# Fitting a helical minibinder to NusB

A phenylalanine near the end of a helix sat at the heart of our site, with an aromatic loop on one side and a broad helical face on the other. It belonged to NusB, a bacterial transcription antitermination factor.

The target sequence: MKRKKVQKNSEKENKNTTSRLFAVQALFQMEAVGKSFNQIKKELKDKLQKEQFENSTIIKPNYSLCEKIIEGASFNQRVIDKTINKAFDNDWNLKTIDPTLRAILRAASSEIIQKKTPVKVIISQFIEITKSFYPFGKEHSLINGLLNKILIDLKID

The starting minibinder, 63 residues long: MSRLEEQVREWFKLVMDDEDLQQYLAAFRIAEETDDEEERKEAEELAETLTRRMGFKREKKRQ

Computed backbone of the complex, before any changes:
Amino acid sequence: MKRKKVQKNSEKENKNTTSRLFAVQALFQMEAVGKSFNQIKKELKDKLQKEQFENSTIIKPNYSLCEKIIEGASFNQRVIDKTINKAFDNDWNLKTIDPTLRAILRAASSEIIQKKTPVKVIISQFIEITKSFYPFGKEHSLINGLLNKILIDLKID
Amino acid sequence: MSRLEEQVREWFKLVMDDEDLQQYLAAFRIAEETDDEEERKEAEELAETLTRRMGFKREKKRQ
């Protein structure tokens, strides 16, 4: 029976989705309130320990992927921000968009640079994450267009 | 895709405090159910504001 494999892959994908969500939140918080990466890591571990033991139903993240996204965004910040700004076709720039969209674009760009996950998976996941933060808007279409332009400039394929 | 939406909703429960989560659920329901365009617009804006907070609270002290 070949279909048992599909359920196992879905669990792995769910962990990676949780990792991406926490990475977006972390990048938002580092900008919004000035938390350090070490503070974010400690808070995440504390939260998961408490929620896991008492009443958490969340799928535990792939902690390694989450940390790599956050670290990559910090280490490559200059290249990532320059590339995002270039993807805007007019006078818009990274500082004028909604801070949540900025965090999404930075997290996605960081994962693309790692070259560990197929780019189509990365873009699809961050489009769906954007839909979750903007359920009544068209921001997911903007993210789709920007990420495809960013992919070209980051020299991926 | 619907599995990802379910997972994101579970994530909101983790990162939103109880007041924000209750407001989000109520606003989302109003936005889907109301036939008053002004009420719908206000509910949509509130729901999106709450999701963009991402559980961001400046609670420093417990004692």
């Amino acid at each position: 029976m070949k279909r048992k494999k599909v359920q196992k892959n879905s669990e792995k994908e769910n962990k990676n989705t949780t990792s991406r969500l926490f990475a977006v939140q972390a990048l938002f918080q580092m900008e919004a309130v000035g938390k350090s990466f070490n503070q974010i890591k400690k808070e995440l571990k504390d939260k998961l320990q408490k929620e896991q033991f008492e009443n958490s139903t969340i799928i535990k993240p792939n902690y390694s992927l989450c940390e790599k996204i956050i670290e990559g965004a910090s280490f490559n910040q200059r290249v990532i921000d320059k590339t995002i700004n270039k993807a805007f076709d007019n006078d818009w720039n990274l500082k004028t968009i909604d801070p949540t969209l900025r965090a999404i674009l930075r997290a996605a760009s960081s994962e693309i640079i790692q070259k560990k996950t197929p780019v189509k998976v990365i873009i699809s996941q961050f489009i769906e994450i954007t839909k979750s933060f903007y359920p009544f808007g068209k921001e997911h279409s903007l993210i789709n267009g920007l990420l495809n332009k960013i992919l070209i400039d980051l020299k991926i394929d | 895709m619907s599995r990802l939406e379910e997972q994101v909703r579970e994530w909101f429960k983790l990162v939103m405090d109880d007041e924000d989560l209750q407001q989000y659920l109520a606003a989302f329901r109003i936005a889907e159910e109301t036939d008053d365009e002004e009420e719908r617009k206000e509910a949509e804006e509130l729901a999106e504001t709450l999701t963009r907070r991402m559980g961001f609270k400046r609670e420093k002290k417990r004692q």

The structures were all modelled, so take every effect on binding as a prediction. Each mutant was compared with its parent, the best design up to that point.

## Helix 3 and the aromatic patch around NusB's Phe133

We began with Gly55Ala, in binder helix 3, where the glycine had no lasting contact with NusB. Binding dropped, per the model. No reliable pose emerged, and the contacts did not explain why.

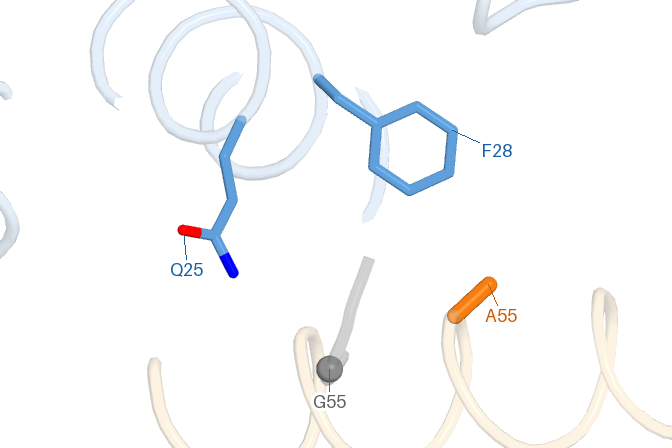
Gly55Ala laid onto the parent's pose near NusB's Gln25 and Phe28, with the old side chain gray, the new orange and the target blue. Only one of the repeated predictions is pictured each time, with dashes for its possible hydrogen bonds; the description keeps to bonds found in a majority of the models.

Next came Glu10Pro/Phe12Ile/Arg52Lys. Glu10 had hydrogen-bonded to NusB's Thr57, Phe12 had rested on Phe133, and Arg52 had touched Tyr134 and formed a salt bridge with Asp98. Here, predicted binding got worse. The placement became uncertain; proline may have disrupted helix 1, though any of the mutations could have contributed.

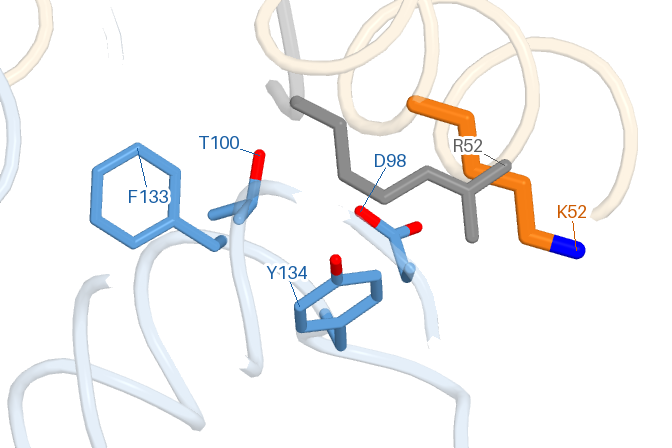
Arg52Lys with NusB's Asp98, Thr100, Phe133 and Tyr134.

Gln7Lys/Arg52Gln/Phe56Gln changed Arg52 again, along with Gln7, hydrogen-bonded to the target's Asn14 backbone and Thr18, and Phe56, lying against its Phe28 and Val33. There was reason to expect weaker binding. The model could not settle on a pose, perhaps because a charge pair and a hydrophobic contact went together.

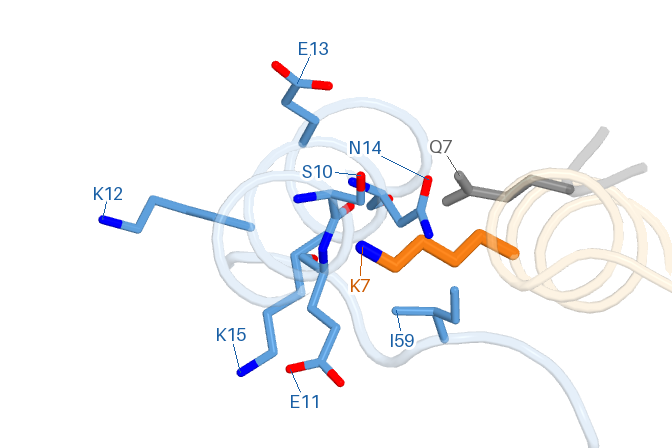
Gln7Lys laid onto the parent's pose, with NusB's Ser10 through Lys15 and Ile59.

Phe12Ser changed only the helix 1 residue resting on NusB's Phe133. Binding fell, per the model. No dependable pose remained, plausibly because a small polar serine could not cover that ring.

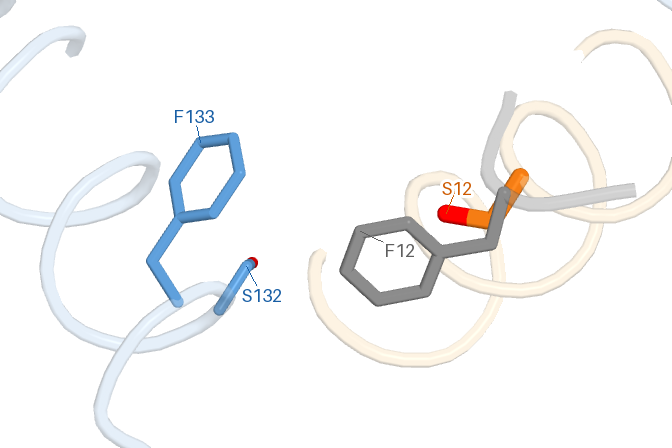
Phe12Ser laid onto the parent's pose, beside NusB's Ser132 and Phe133.

Glu44Asp/Glu48Met/Arg52His ran along helix 3. Both glutamates had touched NusB's Phe136, Glu48 also hydrogen-bonding to the loop backbone, while Arg52 had paired with Asp98. For this mutant, computed binding got worse. Its position was unresolved, and the loss of polar anchors was one possible cause.

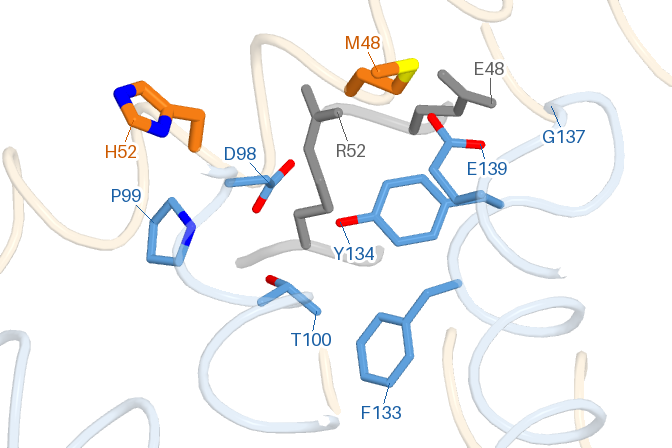
Glu48Met and Arg52His near NusB's Asp98, Tyr134, Gly137 and Glu139.

Phe12Tyr returned to the ring against NusB's Phe133. We could expect binding to be neither stronger nor weaker. Tyrosine kept that contact and added a hydrogen bond to the Phe133 backbone, but the pose moved and binder Arg52 lost its salt bridge. Set beside serine and isoleucine, this suggested that the ring was what mattered. The parent stayed.

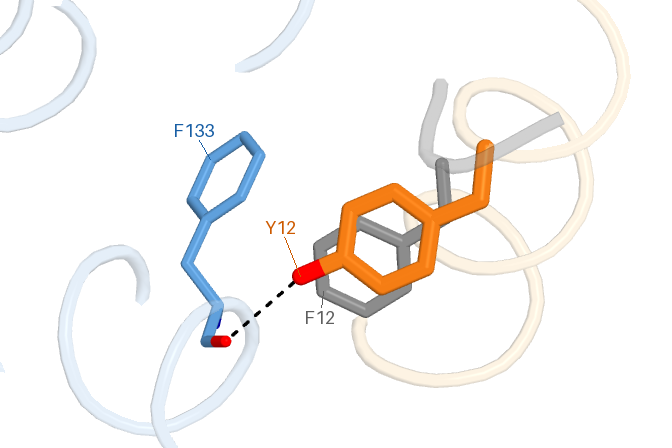
Phe12Tyr beside NusB's Phe133, with the old binder laid onto the new pose.

Phe28Val altered the binder's own Phe28, in helix 2, which had leaned on NusB's Pro135 and Phe136. Modelled binding declined. No convincing pose was found; valine was probably too short to reach the loop, and it also suits helices less well.

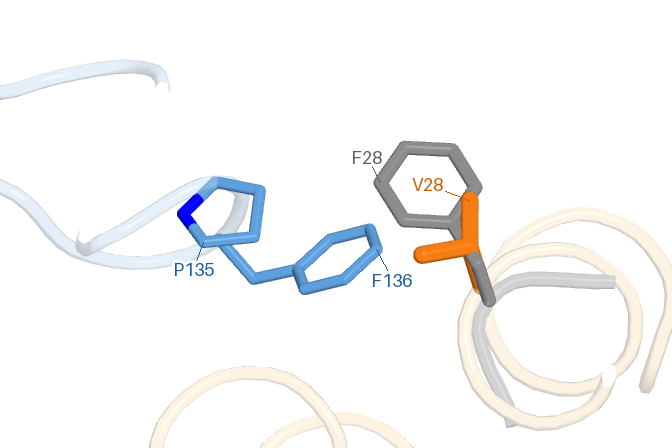
Binder Phe28Val with NusB's Pro135 and Phe136.

## Helix 1 and the target's helical face

Trp11Phe changed a helix 1 residue that had spread across NusB's Leu21, Phe22, Gln25, Ile58 and Phe133. When it came to this mutation, predicted binding got far better. The pose shifted, seating the phenylalanine against the target's Gln25, Phe28, Gln29 and Phe133. Binder Gln7 reached Phe22 and Phe56 reached Asp98, although Arg52 lost its bridge to that aspartate. The smaller ring seemingly let the helix settle into a better fit. This mutant became the parent.

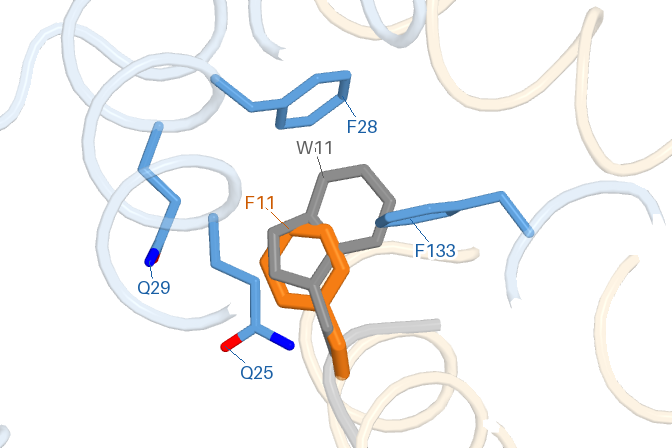
Trp11Phe among NusB's Gln25, Phe28, Gln29 and Phe133, with the old binder laid onto the new pose.

In Glu5Gln/Gln7Val, the glutamate had touched NusB's Ser132, and the glutamine its Leu21 and Phe22. There was reason to expect little change in binding. In a shifted pose, Gln5 had no stable partner and Val7 met the target's Asn14, Thr17 and Thr18. Gains and losses apparently cancelled, and we kept the parent.

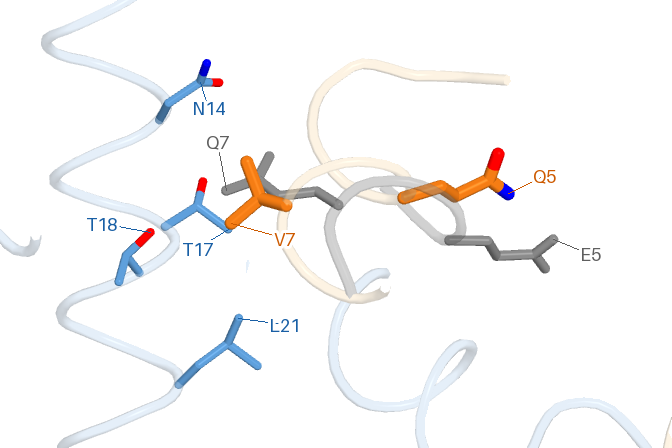
Gln7Val and Glu5Gln with NusB's Asn14, Thr17, Thr18 and Leu21, the old binder laid onto the new pose.

Leu4Met/Gln7Arg/Thr51Ile replaced Leu4, against NusB's Thr17, Leu21 and Glu128; Gln7, against Leu21 and Phe22; and Thr51, against Tyr134. Binding dropped sharply, per the model. Met4 reached the target's Ile129, Arg7 hydrogen-bonded to Asn14, and Ile51 met Phe133 and Pro135. But the binder had moved, and its Val8 left Phe133, so the new contacts may have cost better ones.

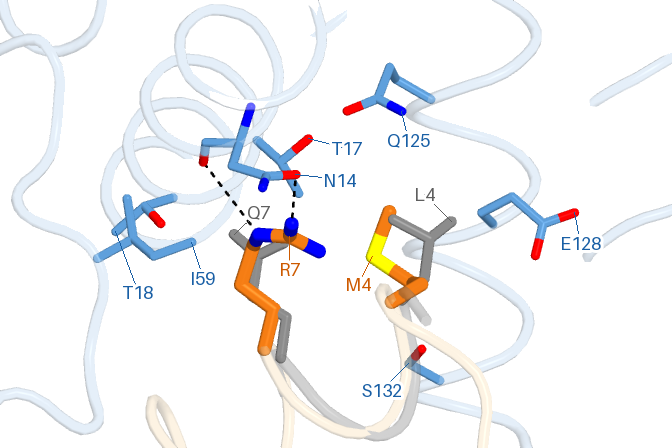
Leu4Met and Gln7Arg near NusB's Asn14, Thr17 and Glu128, with the old binder laid onto the new pose.

## The loops and the edges of the site

Gln7Lys/Glu48Lys/Arg62Glu altered Gln7 on that same patch, Glu48 at NusB's Phe136 and Gly137 backbone, and Arg62 against its Glu31, Ala32 and Val33. Here, predicted binding got much worse. No trustworthy pose survived. Glu62 may have been repelled by the target's Glu31, but the mutations could not be separated.

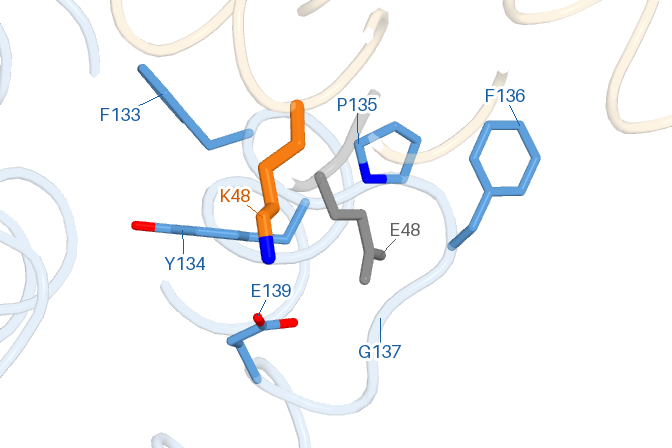
Glu48Lys beside NusB's Phe133 through Gly137 and Glu139.

Arg58Ile changed a helix 3 residue that had only grazed NusB's Ala32 and Val33. There was reason to expect much weaker binding. Isoleucine met the target's Phe28, but the pose slid, taking binder Gln7 off Leu21 and Glu5 off Ser132. A branched side chain may have been too bulky there.

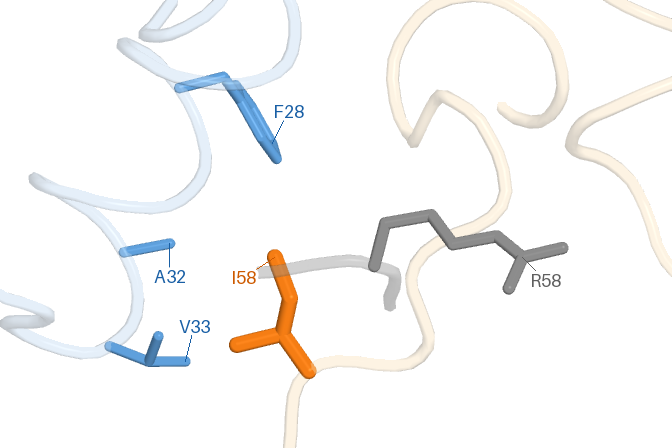
Arg58Ile with NusB's Phe28, Ala32 and Val33, the old binder laid onto the new pose.

Next was Arg3Tyr/Val15Ile/Arg62Asn. Arg3 had touched NusB's Asn14 and Ile59, Val15 had no regular partner, and Arg62 had hydrogen-bonded to the Glu31 backbone. Binding rose, per the model. Tyr3 lay against the target's Ile59 and bonded to its backbone, Ile15 reached Phe28 and Gln29, and Asn62 kept arginine's hydrogen bond. The added packing and hydrogen bond plausibly helped, though no mutation could be credited alone. This became the parent.

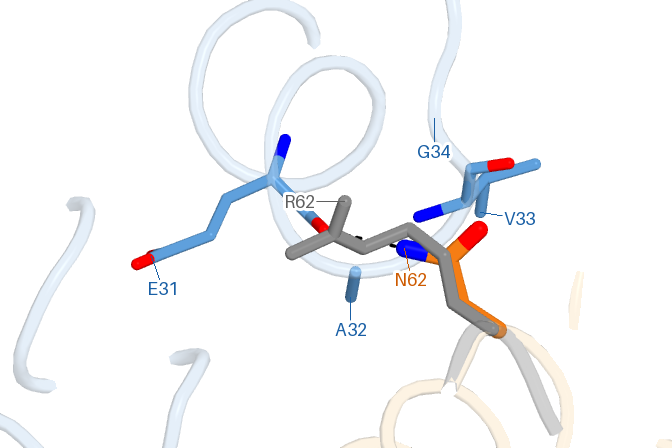
Arg62Asn with NusB's Glu31, Ala32, Val33 and Gly34.

Tyr3Lys/Gly55Asn/Phe56Ile replaced that tyrosine at NusB's Ile59, a glycine brushing its Phe28 and Pro99, and a ring now lying on Ile97, Asp98 and Pro99. For this combination, computed binding got far worse. The model gave no firm placement, perhaps because aromatic contacts vanished at both ends of the interface.

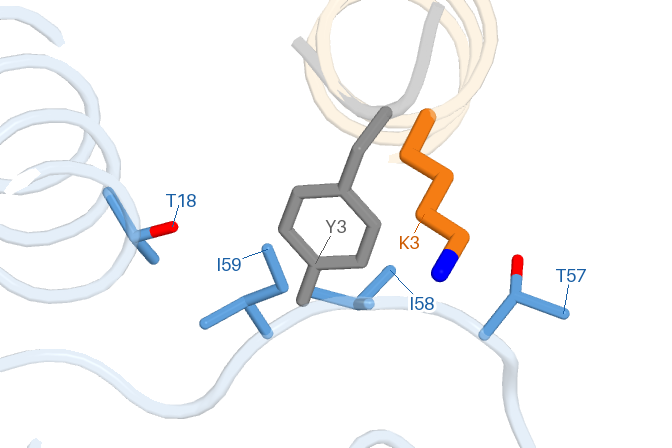
Tyr3Lys near NusB's Thr18, Thr57, Ile58 and Ile59.

Val8Tyr/Phe56Gln changed the same ring, together with a valine nestled among NusB's Leu21, Ser132 and Phe133. We could expect far weaker binding. Tyr8 kept those neighbors and hydrogen-bonded to Ser132, but Gln56 held nothing consistently, and the displaced binder lost Tyr3's backbone bond. Crowding at one position or lost packing at the other could have been responsible.

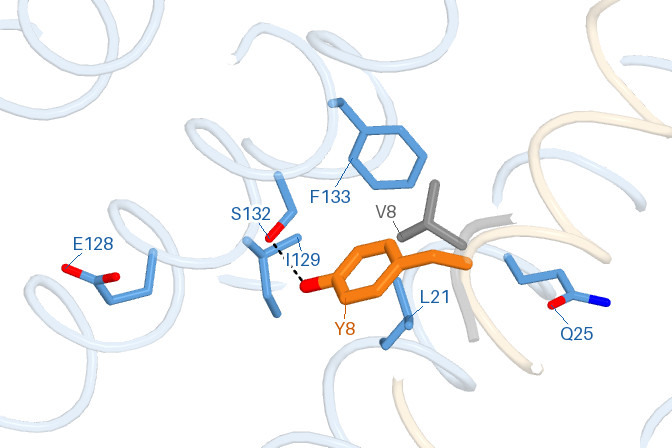
Val8Tyr near NusB's Leu21, Ser132 and Phe133.

In Gln7Glu/Ile15Phe/Phe56Ala, Gln7 had touched NusB's Leu21, Ile15 its Phe28 and Gln29, and Phe56 the stretch around Asp98. Modelled binding fell steeply. Glu7 bonded to the target's Thr18 and Ile59 backbone, Phe15 met Phe22 and Gln25, and Ala56 met Phe28. The shift pulled binder Phe11 off the target's Phe28, a loss the new hydrogen bonds seemingly could not repay.

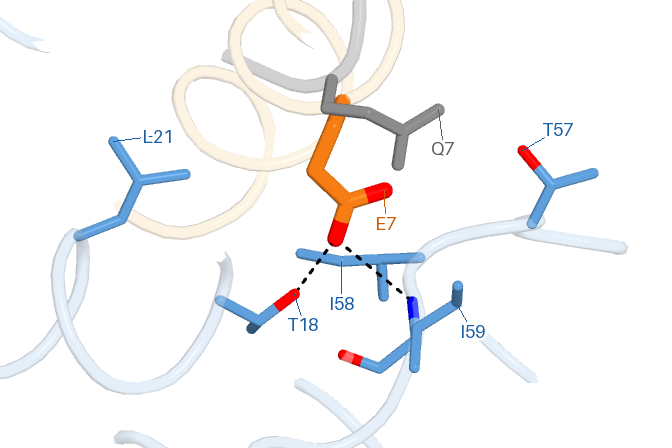
Gln7Glu near NusB's Thr18, Leu21, Ile58 and Ile59, with the old binder laid onto the new pose.

## Around NusB's Phe136

Ala31Ile/Glu44Arg changed residues in helices 2 and 3 that had both touched NusB's Phe136. Here, predicted binding got much worse. Both replacements still touched that ring, yet the binder moved, losing Tyr3's backbone bond and Leu4's contact with the target's Leu21. Extra bulk may have levered it out of place.

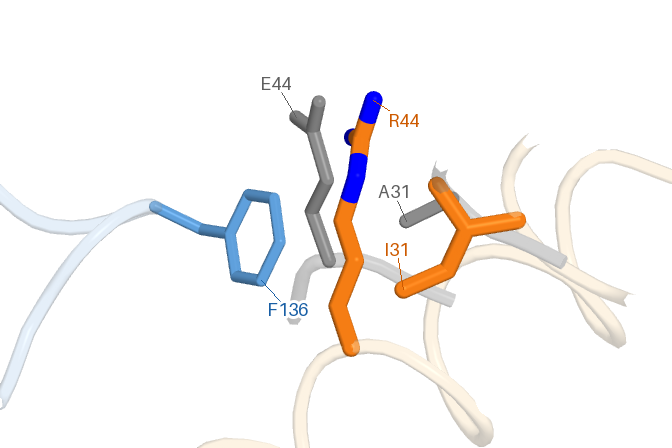
Ala31Ile and Glu44Arg beside NusB's Phe136.

Then came Glu48His/Arg58Ala. Glu48 had bonded to NusB's loop backbone while sitting close to the like-charged Glu139, and Arg58 had touched Val33. There was reason to expect stronger binding. His48 hydrogen-bonded to the target's Glu139, and Ala58 tucked against its Phe28. Binder Gln7 gained a bond to Lys47, while Arg52 lost a salt bridge with Glu139. Relieved repulsion and alanine's compact fit were both plausible causes. We kept this mutant.

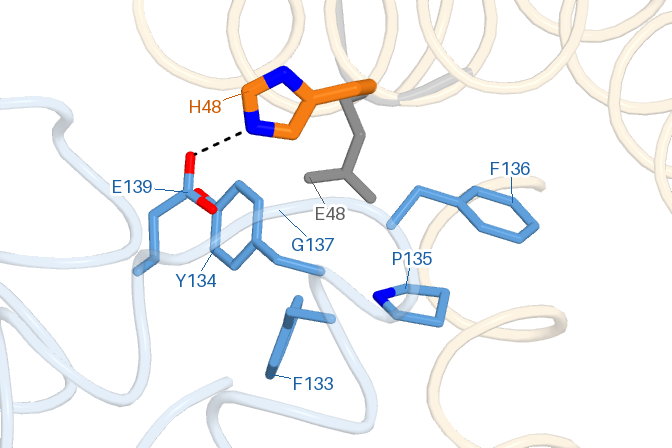
Glu48His beside NusB's Phe133 through Gly137 and Glu139.

## What NusB asked of a binder

The best design carried Arg3Tyr/Trp11Phe/Val15Ile/Glu48His/Arg58Ala/Arg62Asn. It had a confidently modelled interface and was predicted to bind far better than the start.

Its sequence: MSYLEEQVREFFKLIMDDEDLQQYLAAFRIAEETDDEEERKEAEELAHTLTRRMGFKAEKKNQ

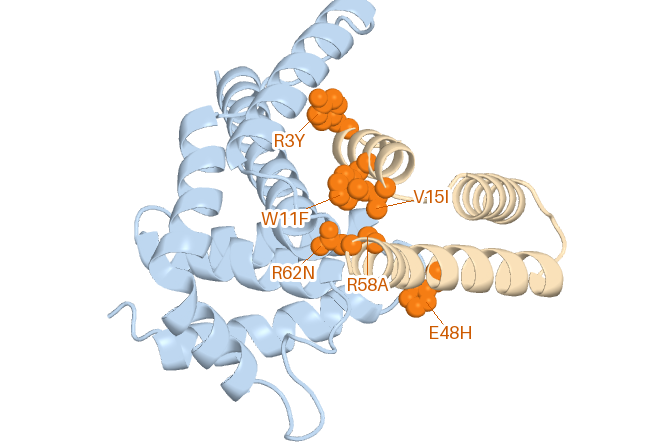
The final complex, with NusB pale blue, the binder pale orange and side chains that differ from the start as orange spheres.

The predictions favored a snug hydrophobic center around NusB's Phe28 and Phe133. Single mutations gave the clearest evidence: phenylalanine over tryptophan at binder position 11, an aromatic ring at 12, phenylalanine at 28 facing the target's Phe136, and glycine at 55.

With less certainty, since these came from combined mutations, they favored tyrosine at binder position 3 against NusB's Ile59, compact aliphatic residues at 8 and 15, and phenylalanine at 56 against the Ile97 to Pro99 stretch. At the edges, they leaned toward a hydrogen-bond donor at 48 for the target's Glu139, alanine at 58 and asparagine at 62.

They argued against isoleucine at binder position 58 and, more tentatively, positive charge at 7 or added bulk at 31 and 44. Above all, they discouraged buying a new hydrogen bond at the price of dislodging the established packing.